# Minibinder substitutions against a Corynebacterium DUF5067 protein

A loop phenylalanine, met by three consecutive residues of the starting binder, marks this site on the target, a DUF5067 domain-containing protein from Corynebacterium.

Target sequence: MRTSLFATLILSATILSGCASNATTTNETLAGITQTLTIEAEEQSDFNPTFAEGTLHMGDFSITIVDSRTLAPGEPGNELGTTPVQAFWYDVTNHSDKIVTTSEFFSYFKAVQDNDPNLLNSLIAVFSPDPALEALELEEIKNGGTVRGAIAYELSDDITPVTLIARDPLAGTEYGRQEFPLGAPEHL

Starting 66-residue minibinder: MRDPFDSITLRSETENEKIYDAYDEDGNSYTVILEYNEDDNTYTFYVYDDETGDLVDEQQFKRYRR

Predicted complex (target, then binder):
């Protein structure tokens, strides 16, 4: 599948996956459809994926961070949480005829807080700080289309910036990273 | 650019764990494991390279019901 089966798999394993047989069947069917549309005729050999100045360029799609804020427990977007979260809003633009969804963010980005000398403190993702955008997370983005997504991460402390690291999820090749301060976006 | 997986197929399933067989474009084989911890409502997802046995990716997430 040209579009990340990886991200689709993760998101299809929602809390509704207590009916696991249904989710499992859907995943297998999606792979079949995607393979039919995947053509190895296009080559993007001279483009190197990069994440800089809030934008990830993957050639076939791009992801731009458009807002970032800290949400306290109980605040809108974190109503059921027990810890503060750092929430991100981002735009995904499809530049290709491949299947792209806003779930591509989770495939390519890790969030960390660099607050331990011995451990990379990877943060637990929380779906989603924005229910209207969550409802669109598996919808296909047309070629040339842009759709907004949102995701949050549980904070391990309330002072360390959140670093988003863009990388290849299997090879680990880093495309770039950017720090996002905690608190109100007014000083960004 | 290449997608991480070209195909993925459920191999086994229990109440709190799904195991998948996955393949990339080059035919490399991976085992993907999704585990749910009901004590803290957390999903953990692991990707293993079948040839080396190495853990190549691990991520955690939650999704709350409204």
């Amino acid at each position: 599948m040209r579009t990340s089966l990886f991200a689709t798999l993760i998101l299809s394993a929602t809390i509704l996956s207590g009916c696991a047989s249904n989710a499992t069947t859907t995943n297998e069917t999606l792979a079949g459809i995607t393979q039919t549309l995947t053509i190895e005729a296009e080559e993007q050999s001279d483009f190197n994926p990069t994440f800089a100045e809030g934008t990830l360029h993957m050639g076939d799609f791009s992801i731009t961070i458009v807002d970032s804020r800290t949400l306290a427990p109980g605040e809108p977007g974190n109503e059921l949480g027990t810890t503060p979260v750092q929430a991100f809003w981002y735009d995904v633009t499809n530049h290709s005829d491949k299947i792209v969804t806003t779930s591509e963010f989770f495939s390519y980005f890790k969030a960390v807080q660099d607050n331990d000398p011995n451990l990379l403190n990877s943060l637990i993702a929380v779906f989603s700080p924005d229910p209207a955008l969550e409802a669109l997370e598996l919808e296909e983005i047309k070629n040339g289309g842009t759709v907004r997504g949102a995701i949050a991460y549980e904070l391990s402390d309330d002072i360390t910036p959140v670093t988003l690291i863009a990388r290849d999820p299997l090879a680990g090749t880093e495309y770039g990273r950017q720090e996002f301060p905690l608190g109100a976006p007014e000083h960004l | 650019m290449r997608d991480p997986f070209d195909s993925i197929t459920l191999r086994s399933e229990t109440e709190n764990e799904k195991i998948y067989d996955a393949y990339d474009e080059d035919g490399n084989s991976y085992t993907v494991i999704l585990e749910y911890n009901e004590d803290d409502n957390t999903y953990t997802f692991y990707v293993y390279d079948d040839e080396t046995g190495d853990l190549v990716d691990e991520q955690q997430f939650k999704r709350y019901r409204r």

That phenylalanine is target Phe127. The binder's fifth strand and the loop after it run along target Ile124 to Phe127, while its N-terminal loop reaches target Pro169 and Leu170. All structures and binding effects here are computed, not measured.

## D3L and Q60E

Binder Asp3, in the N-terminal loop, grazes target Thr3 and Ser4. Gln60, in strand 5, packs against target Ile124 and pairs backbones with Ala125. Applied to the starting design, these substitutions strongly disfavor predicted binding. No reliable pose emerges, so neither can be singled out.

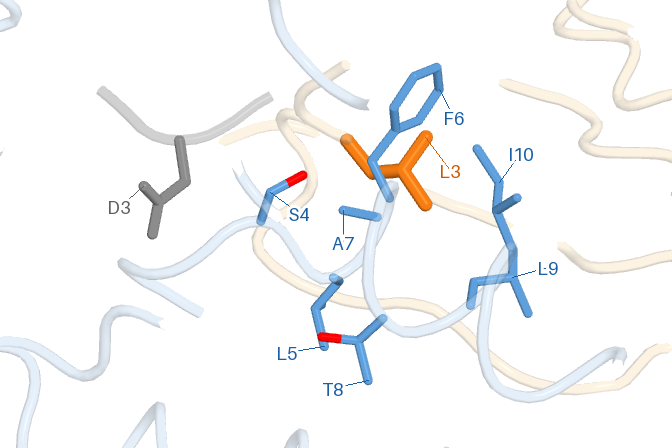
D3L overlaid on the earlier pose near target Ser4 to Ile10, with the old side chain gray, the new one orange and target residues blue. Dashes in these pictures mark polar contacts in a single prediction; only those that persist from model to model count as bonds in the text.

## D3G and A22G

Binder Asp3 again starts beside target Thr3 and Ser4, and Ala22, in strand 2, has no stable contact. This variant's predicted affinity increases, and it becomes the running best. In a shifted pose, the Gly3 backbone hydrogen-bonds to target Glu104. Binder Asp57 gains contact with target Pro169, and binder Gln59 bonds to the target's Phe106 backbone. Glycine may let the loop approach an acidic residue, though A22G could also contribute.

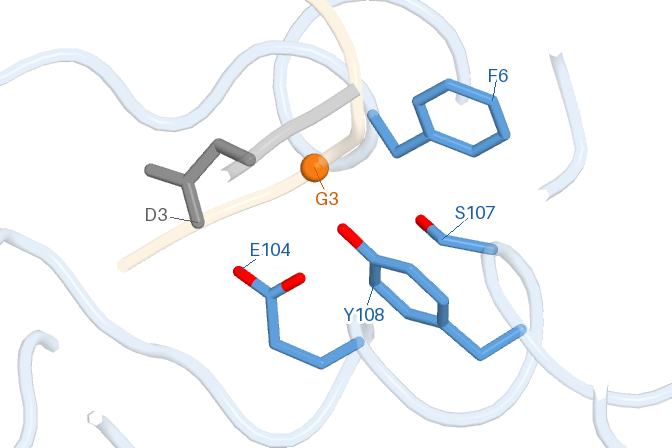
D3G near target Glu104, Ser107 and Tyr108, with the old binder overlaid on the new pose.

## F5I, D57L and K62S

Binder Phe5 packs against target Phe6 and Leu170. Asp57, in strand 5, forms a salt bridge with target Arg167 and touches Pro169. Loop residue Lys62 bridges to target Glu154 and pairs backbones with Ala125 and Phe127. Against the running best, the variant likely loses on binding by a wide margin. It has no dependable pose, plausibly because an aromatic ring and two salt bridges go at once.

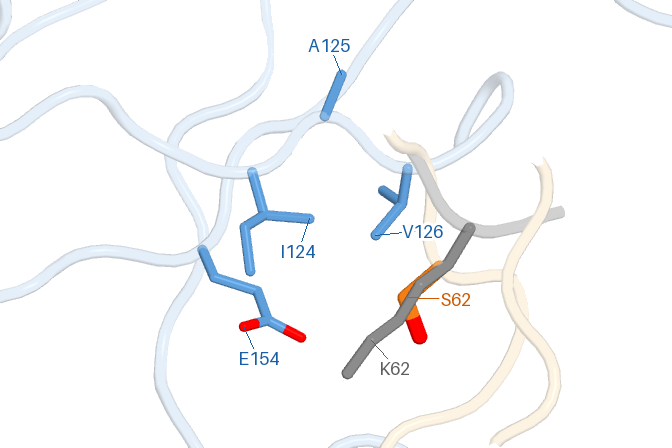
K62S beside target Ile124, Ala125, Val126 and Glu154.

## R2I, F45M and F61D

Binder Arg2 rests on target Ile99, Phe45 in strand 4 on target Leu9, and Phe61 in strand 5 on target Phe106, Ala125 and Phe127. In this model, the substitutions appear to leave the binder far worse at binding. No pose is convincing. F61D is the natural suspect, since it puts charge into a hydrophobic patch, but it is not tested alone.

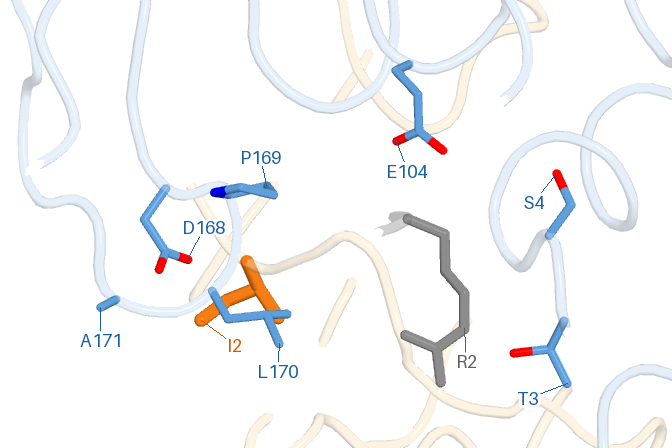
R2I overlaid on the earlier pose near target Glu104 and Asp168 to Ala171.

## L10F and K18P

Binder Leu10, in strand 1, has no lasting contact, while Lys18, in strand 2, hydrogen-bonds to the target's Ser12 backbone. The computed result is a regression from the running best. The pose moves, Phe10 finds no partner, and Pro18 trades the hydrogen bond for packing against target Leu16. Proline lacks a backbone NH and may also disturb the strand.

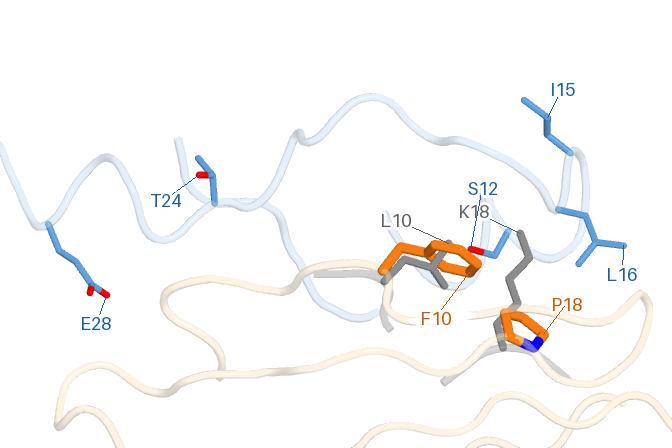
K18P and L10F with target Ser12, Ile15 and Leu16.

## S7R and Q60L

Binder Ser7, in strand 1, brushes target Leu5, and Gln60 sits against target Ile124 and Ala125. Once both are substituted, the modelled interaction is severely undermined. The binder moves and its Lys62 gains contact with target Val126, but Arg7 holds nothing and Leu60 only skims target Ala125. Lost backbone pairing at position 60 is a likely cause.

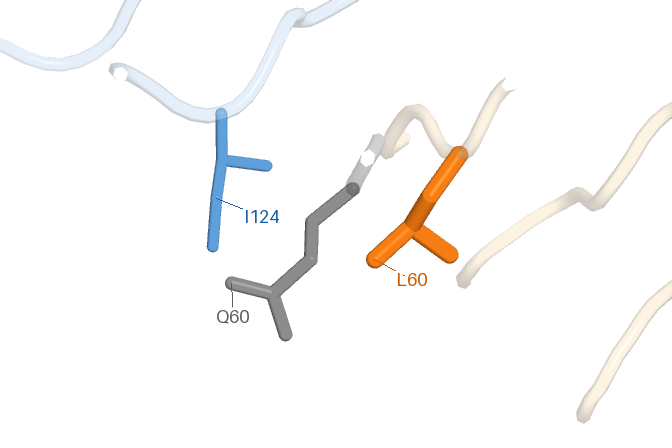
Q60L beside target Ile124.

## P4K and R65E

Binder Pro4 packs against target Phe6, Pro169 and Leu170, while Arg65, in the C-terminal loop, just reaches target Leu80. Applied to the running best, the pair heavily disfavors predicted binding. No trustworthy pose results. A flexible, charged lysine may be a poor replacement for a rigid ring among nonpolar partners.

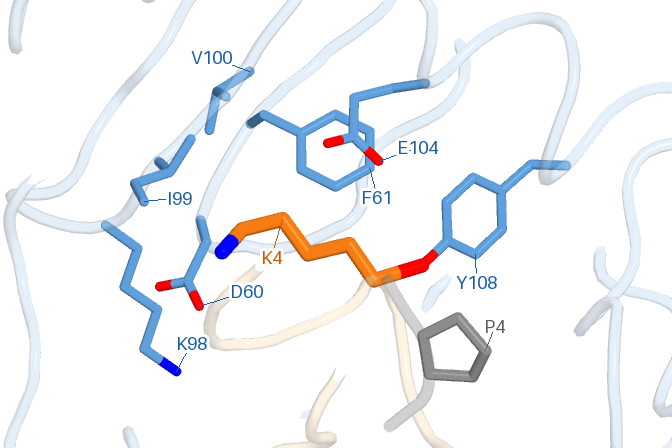
P4K with target Lys98, Ile99, Glu104 and Tyr108.

## R2Y and D57Q

Binder Arg2 touches target Ile99, and Asp57 meets target Arg167 and Pro169. The variant's predicted affinity is about maintained, and the running best stays. In an altered pose, Tyr2 packs on target Thr3 and pairs backbones with Thr3 and Leu5. Gln57 hydrogen-bonds to target Arg167 and the Pro169 backbone, suggesting that neutral polar contacts can replace this salt bridge.

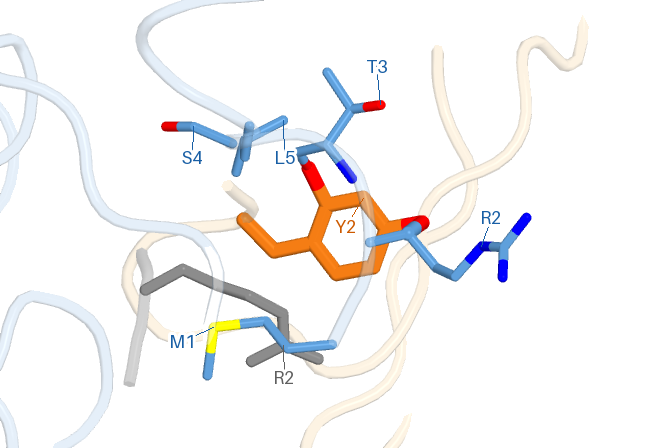
R2Y beside target Met1 to Leu5, with the old binder overlaid on the new pose.

## D6Y and Q60L

Binder Asp6, in the N-terminal loop, lightly touches target Leu5, Ile33 and Leu37, while Gln60 lies along target Ile124 and Ala125. Against the running best, this variant likely loses badly on binding. Its pose is unresolved. Two steep declines now share Q60L, casting suspicion on leucine there, although each includes another substitution.

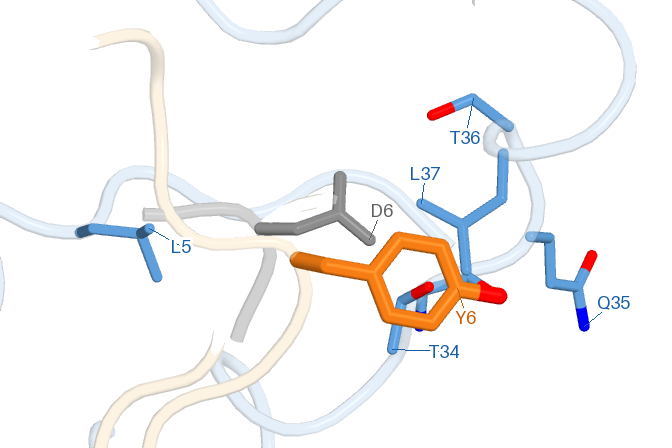
D6Y overlaid on the earlier pose near target Leu5 and Thr34 to Leu37.

## M1Y and S7E

Binder Met1 grazes several target residues, including Lys98 and Glu104, and Ser7 brushes target Leu5. In this model, the substitutions appear to leave binding no better or worse, and they are not kept. After a pose shift, Tyr1 skims target Ala13 and Glu7 has no stable partner. Both positions seem peripheral.

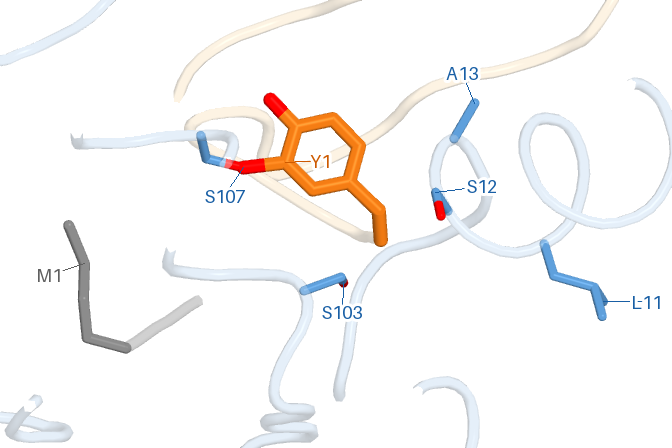
M1Y near target Leu11 to Ala13, with the old binder overlaid on the new pose.

## E25D and E58Y

Binder Glu25, in a loop, has no persistent contact, and Glu58, in strand 5, just reaches target Lys110. The prediction is essentially no change from the running best, which stands. The pose shifts, but Asp25 remains unpartnered and Tyr58 only grazes the same lysine, so little seems gained or lost.

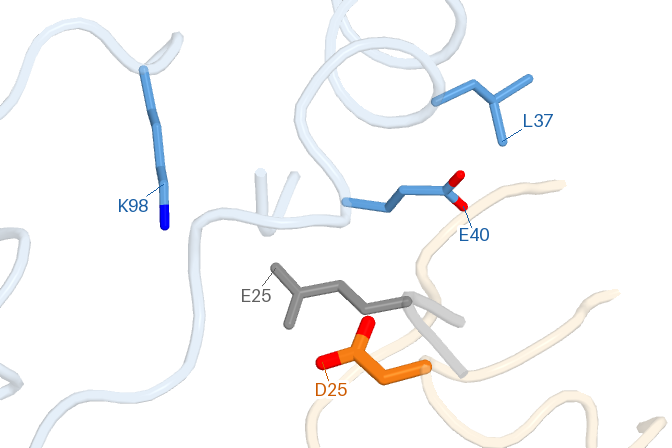
E25D with target Leu37, Glu40 and Lys98.

## I8E, E17L and Y30L

Binder Ile8, in strand 1, packs against target Leu5 and Leu9. Glu17, in strand 2, has no regular partner, and Tyr30, in strand 3, rests on target Leu170. With these substitutions, the predicted interaction is greatly undermined.

Leu30 keeps its contact, but Glu8 and Leu17 hold nothing. The shifted binder loses its Phe5 contact with target Leu170, its Asp57 contact with target Pro169, and its Gln59 bond to target Phe106. Its Glu25 also nears the like-charged target Asp168. The damage appears spread across the interface.

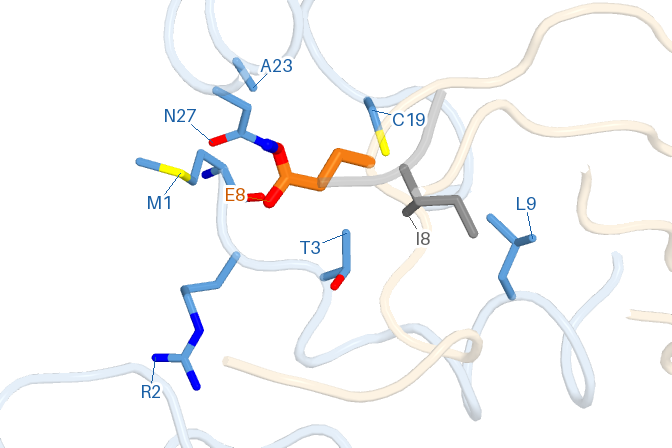
I8E with target Met1 to Thr3 and Leu9.

## V47I and R65E

Binder Val47, in strand 4, only skims target Leu170, as Arg65 does target Leu80. Applied to the running best, the pair favors predicted binding and is carried forward. In the adjusted pose, Ile47 packs against Leu170, probably helped by its extra carbon, while Glu65 stays marginal. Target Lys110 gains a salt bridge from binder Asp57 and a backbone hydrogen bond from binder Glu58. R65E's presence here points to P4K as the likelier cause of their earlier joint decline.

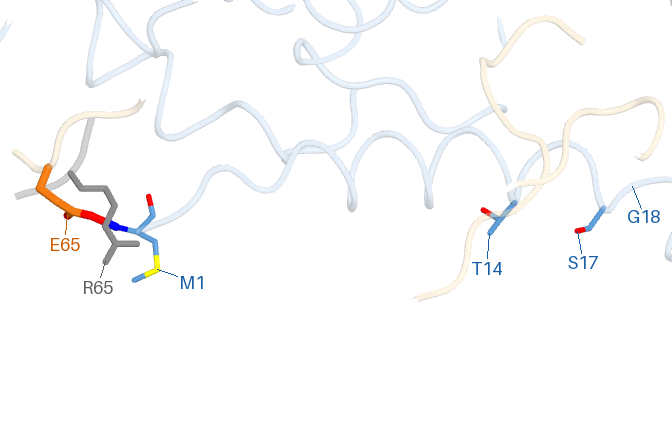
R65E with target Met1, Thr14, Ser17 and Gly18.

## D6N and Y64R

Binder Asp6 now grazes target Thr14 and Leu16, and loop residue Tyr64 packs against target Leu80, Gly81 and Val126. The variant's computed affinity is roughly maintained, and it is not adopted. Asn6 brushes target Ala20 and Ser21. Arg64 pairs backbones with target Phe127, which may offset the lost ring packing.

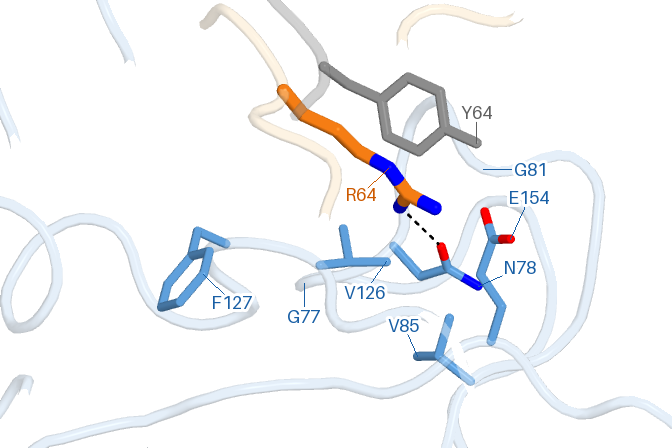
Y64R near target Gly81, Val126, Phe127 and Glu154.

## S7K and F61W

Binder Ser7 lightly touches target Thr14, and Phe61 sits against target Phe106, Ala125 and Phe127. The variant likely ties on binding with the running best, which remains. The pose changes and Lys7 has no partner, while Trp61 keeps the same neighbors and binder Phe45 gains target Phe106. The patch seems to accept a larger aromatic without rewarding it.

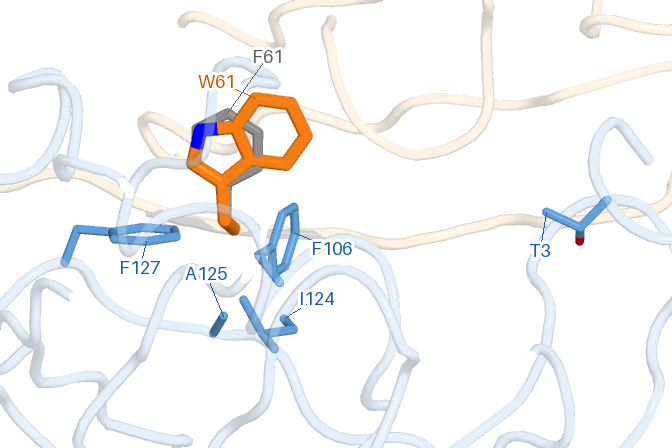
F61W against target Phe106, Ala125 and Phe127.

## D6P, D24A and T42V

Binder Asp6 grazes target Thr14 and Leu16, Asp24 in strand 2 skims target Leu170, and Thr42 in strand 4 has no stable contact. In this model, the substitutions appear to leave the binder better at binding, making this the running best.

With the pose shifted, Pro6 packs against target Phe6, Ala24 still skims Leu170, and Val42 brushes target Ile124. Binder Glu25 bridges to target Lys98, and binder Phe45 packs on target Phe106. A stiffer loop and less charge near nonpolar residues may both help, but their effects cannot be separated.

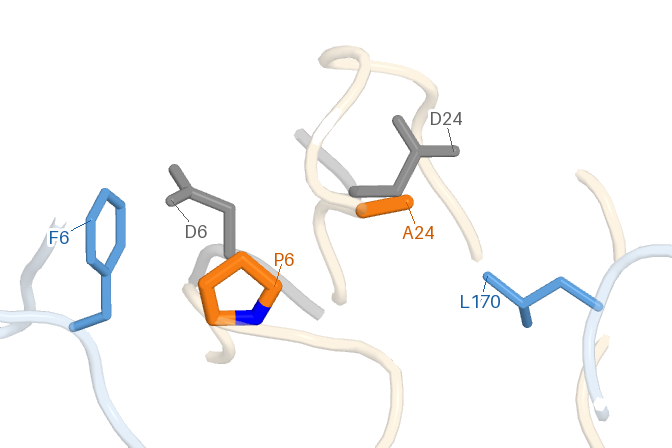
D6P and D24A near target Phe6 and Leu170, with the old binder overlaid on the new pose.

## L34I, F45L and Q60E

Binder Leu34, in strand 3, has no lasting contact, Phe45 rests on target Phe106, and Gln60 meets target Ile124 and Ala125. The computed result is about level with the running best, which is retained. The pose moves, Ile34 remains unpartnered and Leu45 only grazes Phe106. Glu60 keeps both packing and backbone pairing, suggesting that D3L drove the first variant's decline, though the surrounding sequence has since changed.

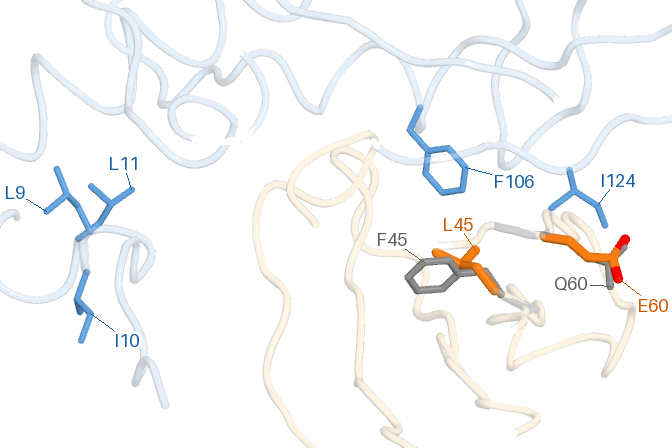
Q60E and F45L with target Phe106 and Ile124.

## I8F and K62I

Binder Ile8 now has no persistent contact, while Lys62 bridges to target Glu154 and pairs backbones with Ala125 and Phe127. Once these substitutions are made, the predicted interaction is sharply undermined.

In a shifted pose, Ile62 keeps the pairing and touches target Ile124, but loses Glu154. Phe8 reaches target Leu170, and binder Gln59 bonds to target Arg167. Meanwhile, binder Pro4 leaves target Pro169 and Leu170, and binder Gly3 loses a bond to target Tyr108. The missing salt bridge, displacement of the loop by Phe8, or both may be responsible.

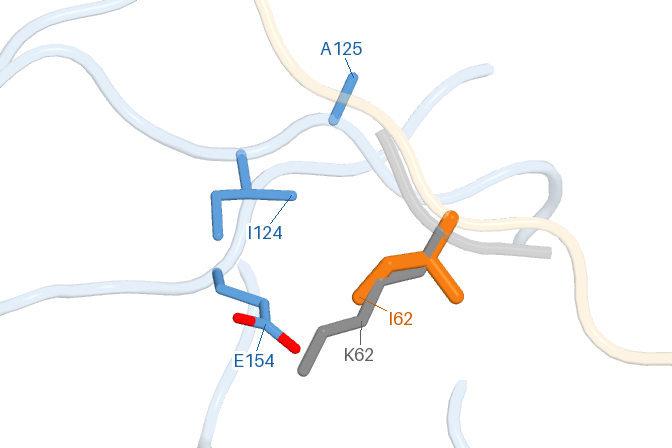
K62I beside target Ile124, Ala125 and Glu154.

## What the predictions favor

The overall best design carries D3G, D6P, A22G, D24A, T42V, V47I and R65E. It is predicted to bind far better than the start, through a confidently modelled interface.

Final sequence: MRGPFPSITLRSETENEKIYDGYAEDGNSYTVILEYNEDDNVYTFYIYDDETGDLVDEQQFKRYER

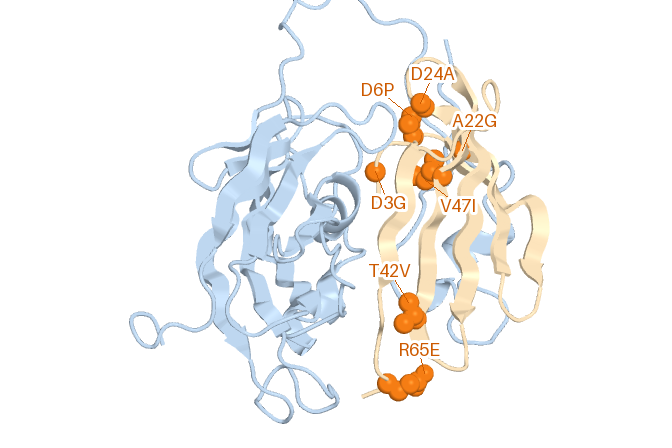
The final complex, with the target pale blue, the binder pale orange and side chains that differ from the start as orange spheres.

The predictions favor backbone pairing between binder positions 60 and 62 and target Ala125 and Phe127. Glutamine or glutamate suits position 60, and an aromatic at 61 covers target Phe106 and Phe127. Around target Leu170, they favor nonpolar packing from binder Pro4, Phe5, Tyr30, Ile47 and Val56, with glycine at 3 and proline at 6 in the loop.

Complementary charges complete the modelled interface. Binder Lys62, Arg63 and Arg66 meet target Glu154, Glu134, Glu137 and Glu79. Binder Asp57 meets target Lys110 and Arg167, though glutamine appears tolerated there, and binder Glu25 meets target Lys98.

The predictions argue against leucine at binder positions 3 or 60, charge at 4 or 61, proline at 18, glutamate or phenylalanine at 8, and removing Lys62. Each caution is an inference from variants carrying several substitutions.